# Residue replacements in a minibinder against a Knr4/Smi1-like domain-containing protein

The target was a Knr4/Smi1-like domain-containing protein.

Target sequence: MTCEEIFPAAPPSRLTELEQRLGAKLPDAYRAYLGTQDGGALAGYNNVGIEVIFGVGEVPRWASLWRSLDSSGDVIPEGCIPVGADGGGGLFLLAVTGEDRGAVWYQSSELEEDDSGVVFPVVRDRLAGTWGEFLSSIGPLEDRRT

Starting minibinder sequence: RGRRLRFRLDRKRGRLFLQDEDGDDIPQNSIKLSKVNLKEGEPVTIHLVLDGKVYKATLKLEMVSPDEVVARVLSAEPLKVRK

Predicted starting complex, target first:
Amino acid sequence: MTCEEIFPAAPPSRLTELEQRLGAKLPDAYRAYLGTQDGGALAGYNNVGIEVIFGVGEVPRWASLWRSLDSSGDVIPEGCIPVGADGGGGLFLLAVTGEDRGAVWYQSSELEEDDSGVVFPVVRDRLAGTWGEFLSSIGPLEDRRT
Amino acid sequence: RGRRLRFRLDRKRGRLFLQDEDGDDIPQNSIKLSKVNLKEGEPVTIHLVLDGKVYKATLKLEMVSPDEVVARVLSAEPLKVRK
Repeated sequence: MTCEEIFPAAPPSRLTELEQRLGAKLPDAYRAYLGTQDGGALAGYNNVGIEVIFGVGEVPRWASLWRSLDSSGDVIPEGCIPVGADGGGGLFLLAVTGEDRGAVWYQSSELEEDDSGVVFPVVRDRLAGTWGEFLSSIGPLEDRRT
Repeated sequence: RGRRLRFRLDRKRGRLFLQDEDGDDIPQNSIKLSKVNLKEGEPVTIHLVLDGKVYKATLKLEMVSPDEVVARVLSAEPLKVRK
């Protein structure tokens, strides 16, 4: 995984605060990640298109999980939180509750309407079953071919 | 509502990114440049995600600098989101 910037580990109090707001415990792998590095910015094009992993501590506003959670409200599926973004404003989501807890999903910024006028993302794809699996899958496009 | 919105023009990505009051991109809010005609100023209808809600909005876009587009909201209606 190639990162241009990695933010310092999130204080334990910020992890507890997130869990209190969610009313749920974070998946272990994700909680451990934030306790080691509180998100970061990724360089260049990569195979998943992720440009930022959000953090919960001392991070820029554009990398704030809190800001993303507040602004994206209705488009975030129940039981998920936004953990990153691509270059077009699409979100990477982590399931924190339910049968799919721990899974990482991608959701496009583009929305479309069904016949009843209800909107949903044009793309919503499951990428991995755990945070660790997701992180391990990130690489340059060239590396995936080799 | 008749509000004015500000977008950052990102030529490298070919997109307009909706900005908050502090000039930061608001997640889930971008428009592909291929979907708009900034030179003719024709209105565009898009989905906006604002304050946790989704709207179907018709915007009249105007480039006010090389990196900034201002939009006048001609109409907006709230939409329901499929969980």

All structures and binding effects described here were inferred by computation, and none was measured.

## Trial 1. F17S and G52K

Binder F17, on a strand, lay against target G87 and G88, while binder G52, in a loop, formed backbone hydrogen bonds with target S71 and D74. Against the starting design, F17S with G52K was predicted to give a poorer binder, and neither was kept.

S17 made no lasting contact. K52 gained a salt bridge to target D70, but lost the S71 bond and approached the positive target R21. Either replacement could have been responsible.

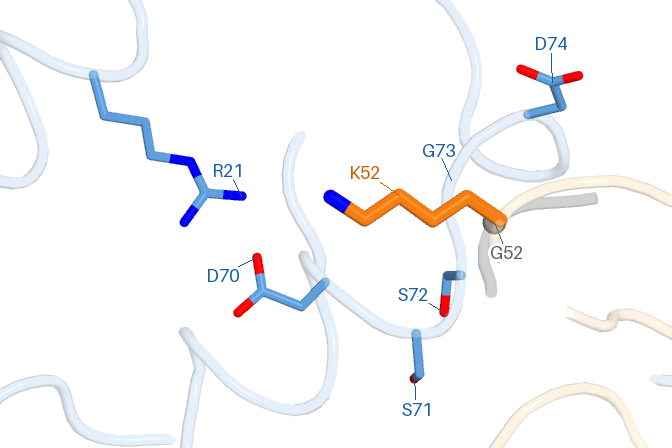
G52K near target R21, D70, S71 and D74, with the old side chain gray, the new one orange and target residues blue. Dashes in these pictures mark polar contacts in a single prediction; only those that persist from model to model count as bonds in the text.

## Trial 2. Q28F and S30H

Binder loop residue Q28 touched target V75, L91 and S109 and hydrogen-bonded to the backbone of G89 and S108. Binder S30 bonded to the backbone of target G88. According to the structural model, Q28F with S30H decreased binding, and both were dropped.

The binder could not be placed reliably, so no contacts were available to explain the result.

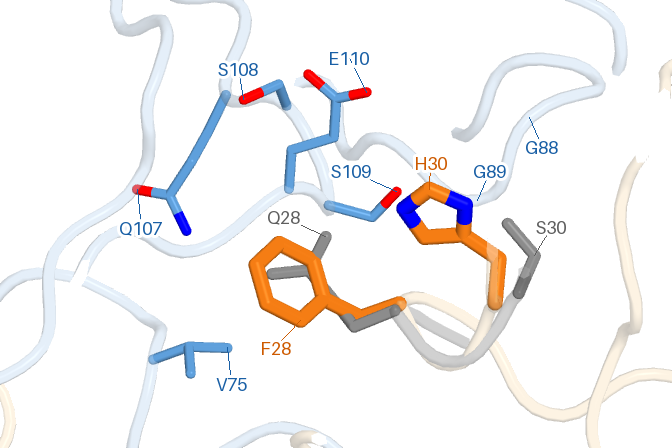
Q28F and S30H near target V75, G88, G89, S108 and S109.

## Trial 3. Q28K

Binder Q28, with its mixed polar and nonpolar contacts, was next replaced alone. Q28K was predicted to make a looser binder than the starting design and was discarded.

Lysine still reached target V75, L91 and S108, but lost the G89 backbone bond and the S109 contact. A neutral amide probably suited this partly hydrophobic site better than a charged amine.

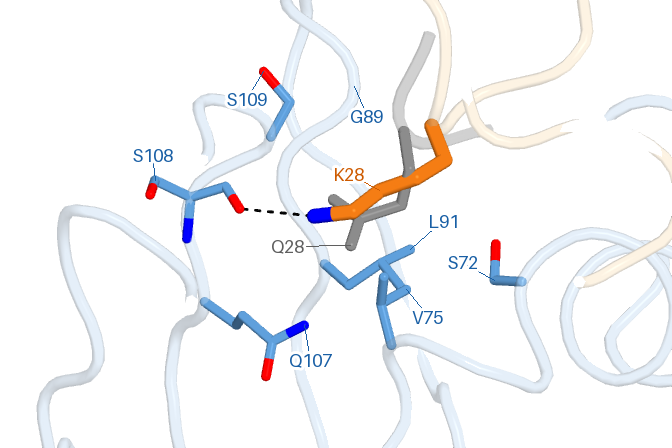
Q28K among target V75, G89, L91, S108 and S109.

## Trial 4. R13E and G52P

Binder loop residue R13 formed a salt bridge with target E51 and a hydrogen bond to the G87 backbone. Binder G52 bonded to target S71 and D74. The model indicated impaired binding for R13E with G52P, and the starting design stood.

The modelled complex was too uncertain to interpret. In principle, glutamate could repel target E51, and proline lacks a backbone hydrogen-bond donor, but neither effect was isolated.

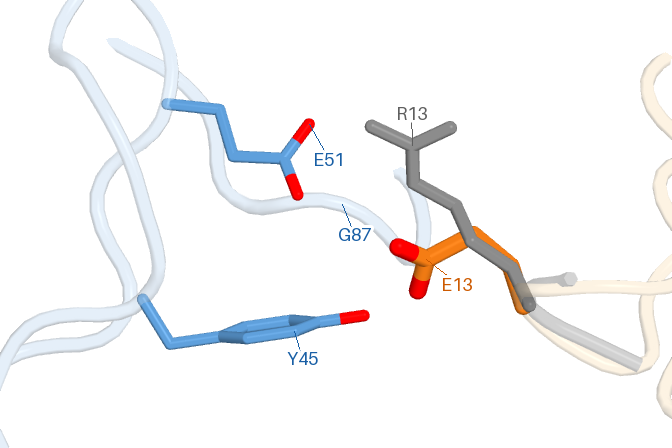
R13E beside target Y45, E51 and G87.

## Trial 5. L79K

L79, in the binder's C-terminal tail, rested on target E113 and V119. When L79K was made, predicted binding went up, and the replacement was carried forward.

Lysine kept both contacts and added a salt bridge to target E113 and a hydrogen bond to the G117 backbone. Its aliphatic stem apparently substituted for leucine, while its amine engaged polar groups that leucine could not.

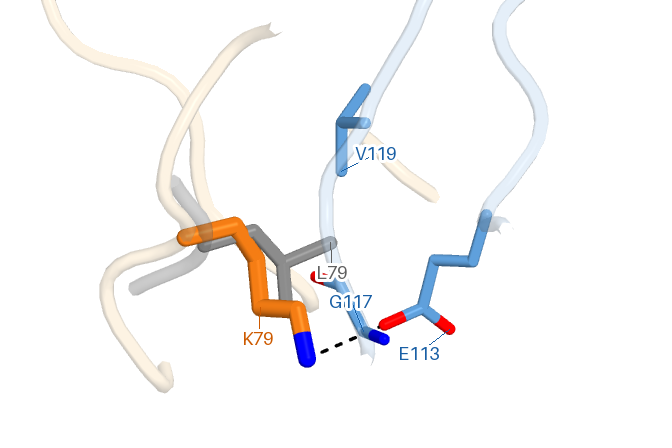
L79K beside target E113, G117 and V119.

## Trial 6. R13L and Q28R

Binder R13 engaged target E51 and G87, and binder Q28 now hydrogen-bonded to target G89, Q107 and S108. With R13L and Q28R applied, binding was expected to fall far below that of the best design so far. Neither was kept.

L13 only grazed target G87. R28 retained nonpolar contacts but exchanged the glutamine's hydrogen bonds for a bond to the target S109 backbone. Polar losses at both sites plausibly contributed.

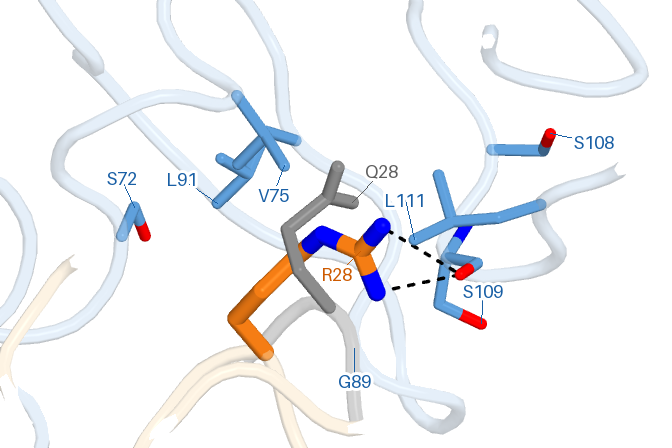
Q28R among target S72, V75, L91 and S109.

## Trial 7. D20Y, V49Y and V81K

Binder loop residue D20 formed salt bridges with target R61 and R67. Binder V49, on a strand, touched target S72, and binder V81, in the tail, touched target D74. Against the best design so far, the three replacements were predicted to give a much poorer binder and were dropped.

Y20 contacted target R67 and S71 without salt bridges, and Y49 shifted to target V75 and L111. K81 gained hydrogen bonds but approached target R124. Poorer charge complementarity was a likely factor.

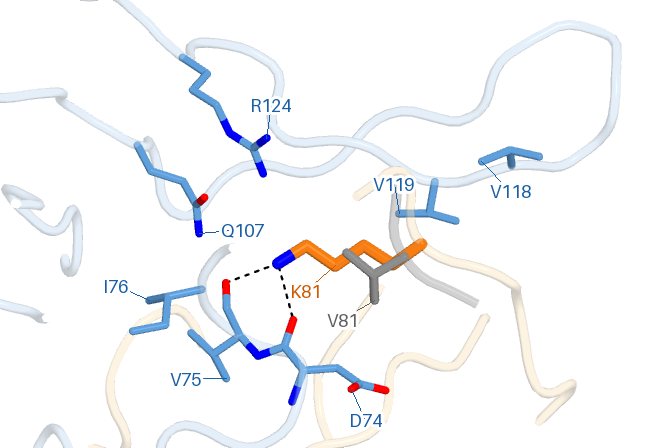
V81K near target D74, V75 and R124.

## Trial 8. V49P, K79A and K83R

Binder V49 touched target S72, binder K79 engaged target E113, G117 and V119, and the binder's terminal K83 only brushed target E78 and R124. According to the structural model, this set greatly decreased binding, and it was not adopted.

P49 and A79 made only marginal contact, while R83 reached target P77 and R124. Loss of the K79 interactions or distortion of the strand by proline could have explained the decline.

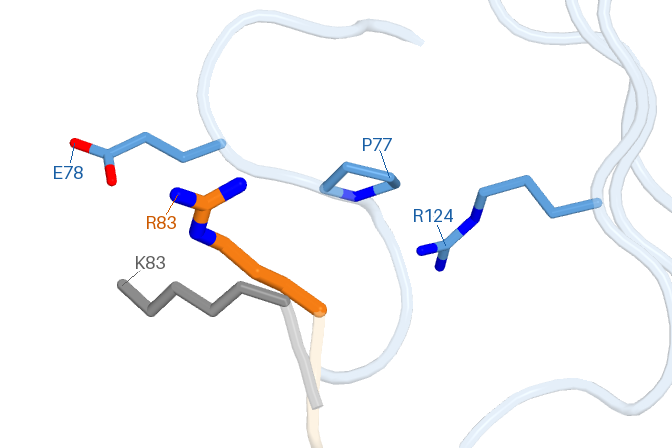
K83R near target P77, E78 and R124.

## Trial 9. V49F and R82E

Binder V49 lay against target S72. Binder tail residue R82 formed a salt bridge with target D114, rested on F120 and bonded to the V119 backbone. V49F with R82E was predicted to make a much looser binder than the best design so far, and both were discarded.

E82 kept only the backbone bond, and its charge probably suited target D114 poorly. F49 added contacts with target V75 and L111, but may have crowded binder Q28, which lost its backbone pairing with target G89.

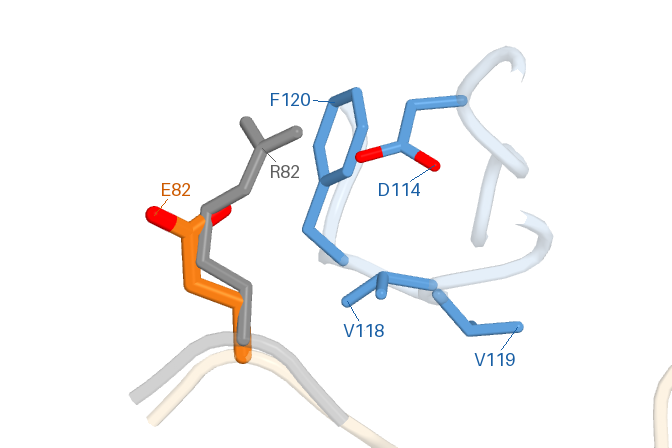
R82E beside target D114, V119 and F120.

## Trial 10. D22E and K83R

Binder loop residue D22 formed a salt bridge with target R61, whereas binder K83 scarcely reached target E78 and R124. The model indicated improved binding for D22E with K83R, and both joined L79K.

E22 touched target R61 without the salt bridge. R83 formed a salt bridge with target E78, lay against P77 and hydrogen-bonded to D74, I76 and R124. Its guanidinium group, able to donate several hydrogen bonds, offered a plausible explanation. However, K83R was never tested alone and had made fewer contacts in trial 8.

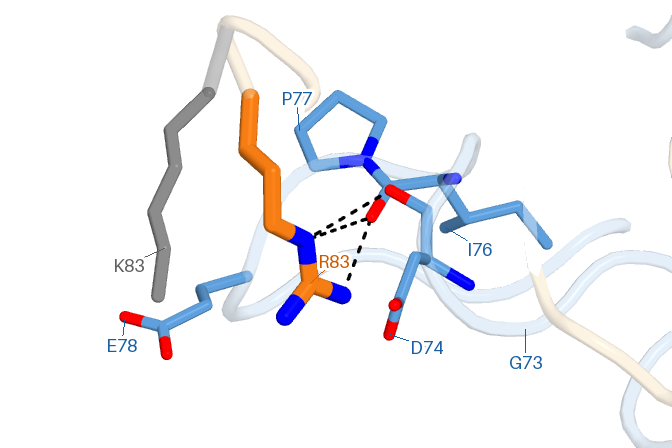
K83R among target D74, I76, P77 and E78.

## Trial 11. R3L, R13K and S30A

Binder R3 had no lasting target contact, binder R13 engaged target E51 and G87, and binder strand residue S30 hydrogen-bonded to target G88 and S109. When these replacements were made, predicted binding rose, and all three were carried forward.

K13 preserved the arginine's interactions, A30 kept only the bond to target S109, and L3 remained off the interface. Binder D24 and H47 gained contacts with target W62 and E112, respectively. Contacts at the replaced positions did not explain the gain.

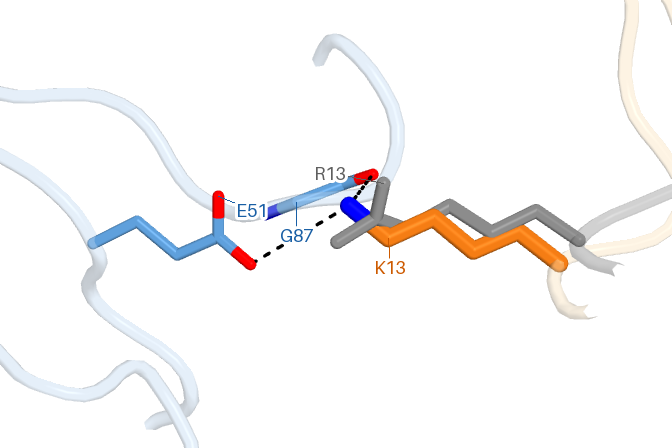
R13K beside target E51 and G87.

## Trial 12. Q28I

Binder Q28 lay against target V75 and L91, with its side chain hydrogen-bonded to G89, Q107 and S108. With Q28I applied to the best design so far, binding was expected to drop sharply, and glutamine was retained.

Isoleucine preserved the nonpolar contacts and the backbone pairing with target G89, but could form no side-chain hydrogen bonds. Together with Q28K, this suggested that the site depended on the amide, which both donates and accepts such bonds.

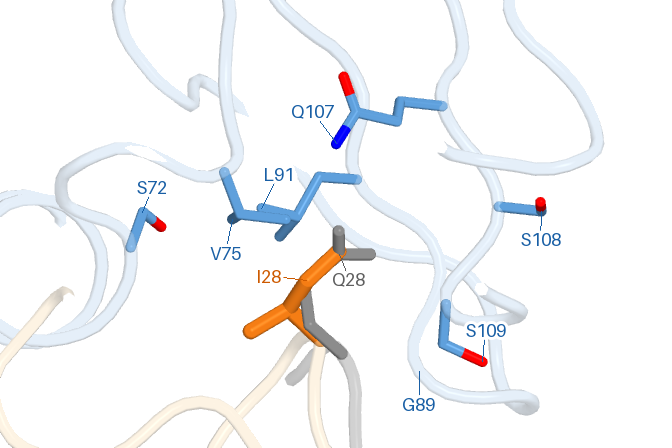
Q28I among target V75, G89, L91, Q107 and S108.

## Trial 13. I46V, H47L and L59A

Of these binder strand residues, only H47 steadily met the target, touching L111 and E112 and hydrogen-bonding to E113. Against the best design so far, the replacements were predicted to leave binding about unchanged, and they were not kept.

L47 lost target E113 but touched L111, E112 and V119, while binder V46 and A59 stayed off the interface. Nonpolar contact may have offset the missing hydrogen bond.

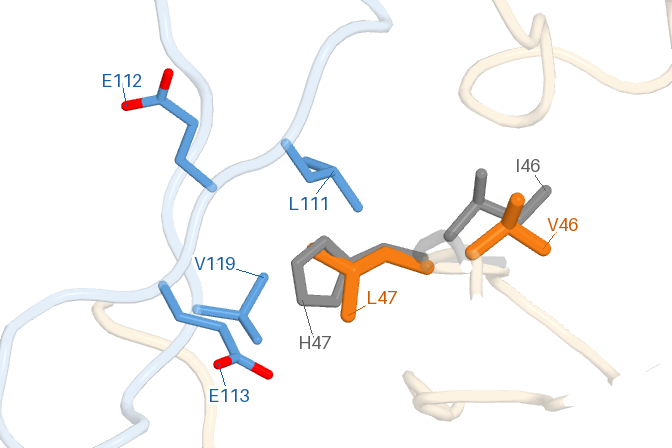
H47L and I46V with target L111, E112, E113 and V119.

## Trial 14. E22Q and P27S

Binder loop residues E22 and P27 rested on target R61 and L91, respectively. According to the structural model, E22Q with P27S decreased binding, and the pair was dropped.

Q22 kept its contact, but S27 only skimmed the target, and binder N29 and A30 lost their backbone bonds to target S109. Proline may have both supplied a nonpolar surface and stiffened the loop, although its effect was not isolated.

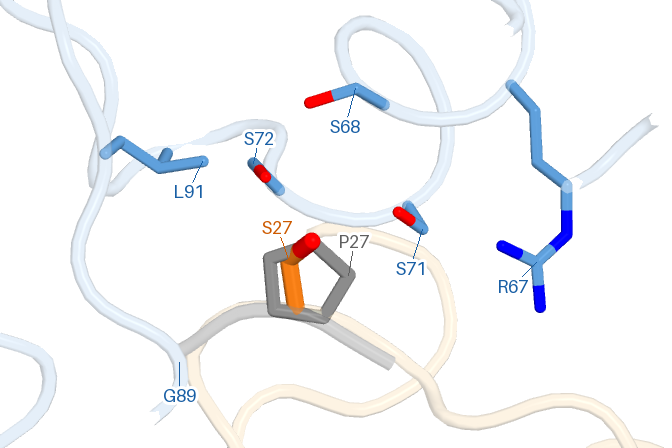
P27S near target S68, S72, G89 and L91.

## Trial 15. R1G and V54A

The binder's N-terminal R1 made no lasting contact, and its strand residue V54 touched target V119. R1G with V54A was predicted to make a tighter binder than the best design so far, and both were kept.

G1 remained off the interface and A54 only grazed target V75. Binder H47 regained a bond to the target L111 backbone, and binder K79 settled against target G117. A smaller residue at position 54 may have let its neighbors approach, but the cause remained uncertain.

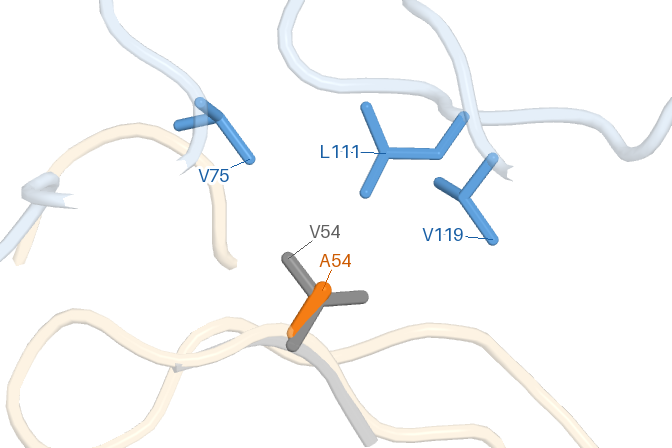
V54A near target V75, L111 and V119.

## Trial 16. R15Y, H47R and G52W

Binder strand residue R15 touched target G88, binder H47 engaged target L111, E112, E113 and V119, and binder G52 bonded to target S71 and D74. The model indicated severely impaired binding for this set, which was discarded.

Y15 still touched target G88. R47 gained a salt bridge to target E113 but lost the L111 bond, and W52 exchanged target S71 for D70. As in trial 1, a side chain at position 52 may have disturbed a loop conformation suited to glycine.

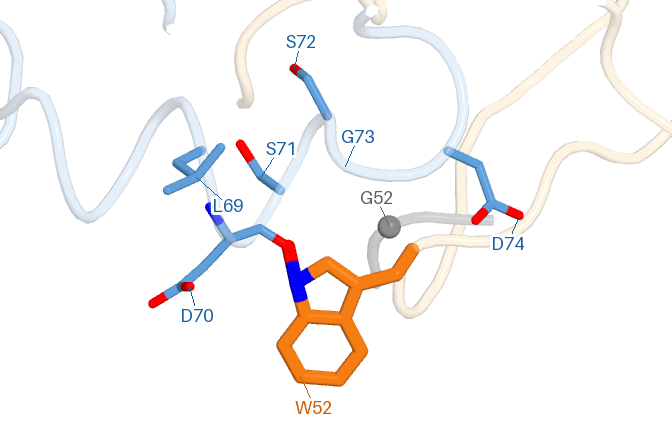
G52W beside target D70, S71 and D74.

## Trial 17. F17S and D20W

Binder F17 covered target G87 and G88, and binder D20 paired with target R61 and R67. When F17S and D20W were made, predicted binding fell steeply, and neither was kept.

Both new residues made only marginal contact, and binder K13 lost target E51 and G87. The design probably suffered from losing a flat ring over the exposed glycine backbone, an acid beside the arginines, or both.

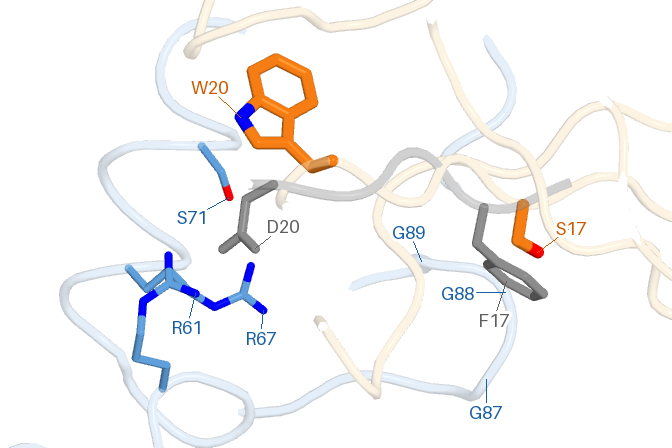
F17S and D20W with target R61, R67, S71, G87 and G88.

## Trial 18. A30K

Binder A30 contacted target S109 through a backbone hydrogen bond. With A30K applied to the best design so far, binding was expected to fall substantially, and alanine was retained.

K30 kept that bond and pressed against target G88 and S109, but binder K13 lost target E51 and G87. The long, positive side chain may have displaced or repelled K13, at a position where the smaller serine and alanine had both fitted.

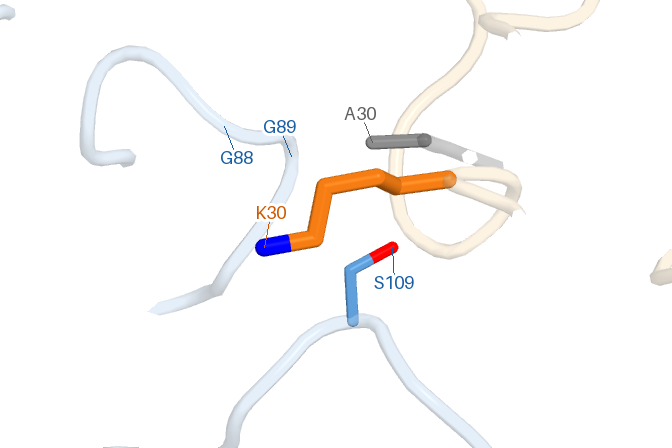
A30K beside target G88, G89 and S109.

## Final design and preferences of the target

The best design overall came from trial 15 and carried R1G, R3L, R13K, D22E, S30A, V54A, L79K and K83R. It was predicted to bind far better than the starting design, with a confidently modelled interface.

Final minibinder sequence: GGLRLRFRLDRKKGRLFLQDEEGDDIPQNAIKLSKVNLKEGEPVTIHLVLDGKAYKATLKLEMVSPDEVVARVLSAEPKKVRR

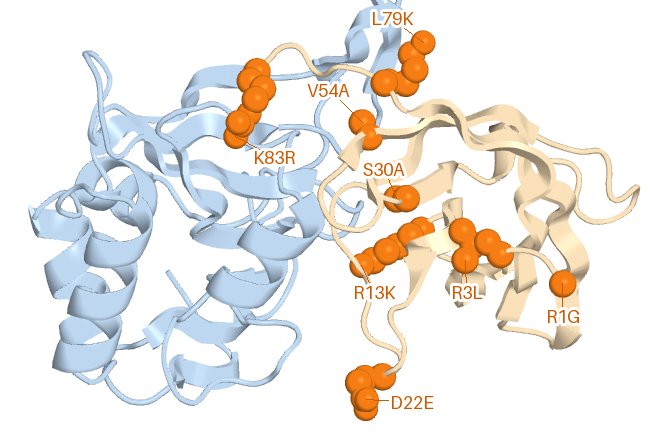
The final complex, with the target pale blue, the binder pale orange and side chains that differ from the start as orange spheres.

Single replacements gave the clearest guidance. The predictions favored glutamine at binder position 28, where it combined nonpolar contact with target V75 and L91 and hydrogen bonds to G89, Q107 and S108. They also favored lysine at binder position 79, facing target E113 and G117, and a small residue at binder position 30.

Combined replacements gave less certain support to other binder features. These were a positive residue at 13 for target E51, phenylalanine at 17 over target G87 and G88, aspartate at 20 for target R61 and R67, proline at 27 and glycine at 52. In the tail, whose backbone paired with target V119, the favored designs carried arginines at 82 and 83, against target F120 and the D74 to E78 loop.

The predictions disfavored designs that removed or reversed the charge at binder positions 13, 20, 79 or 82, put an aromatic residue or proline at 49, or replaced Q28 or G52. Larger side chains often gained local contacts while established hydrogen bonds or salt bridges disappeared, an exchange that the predictions generally did not favor.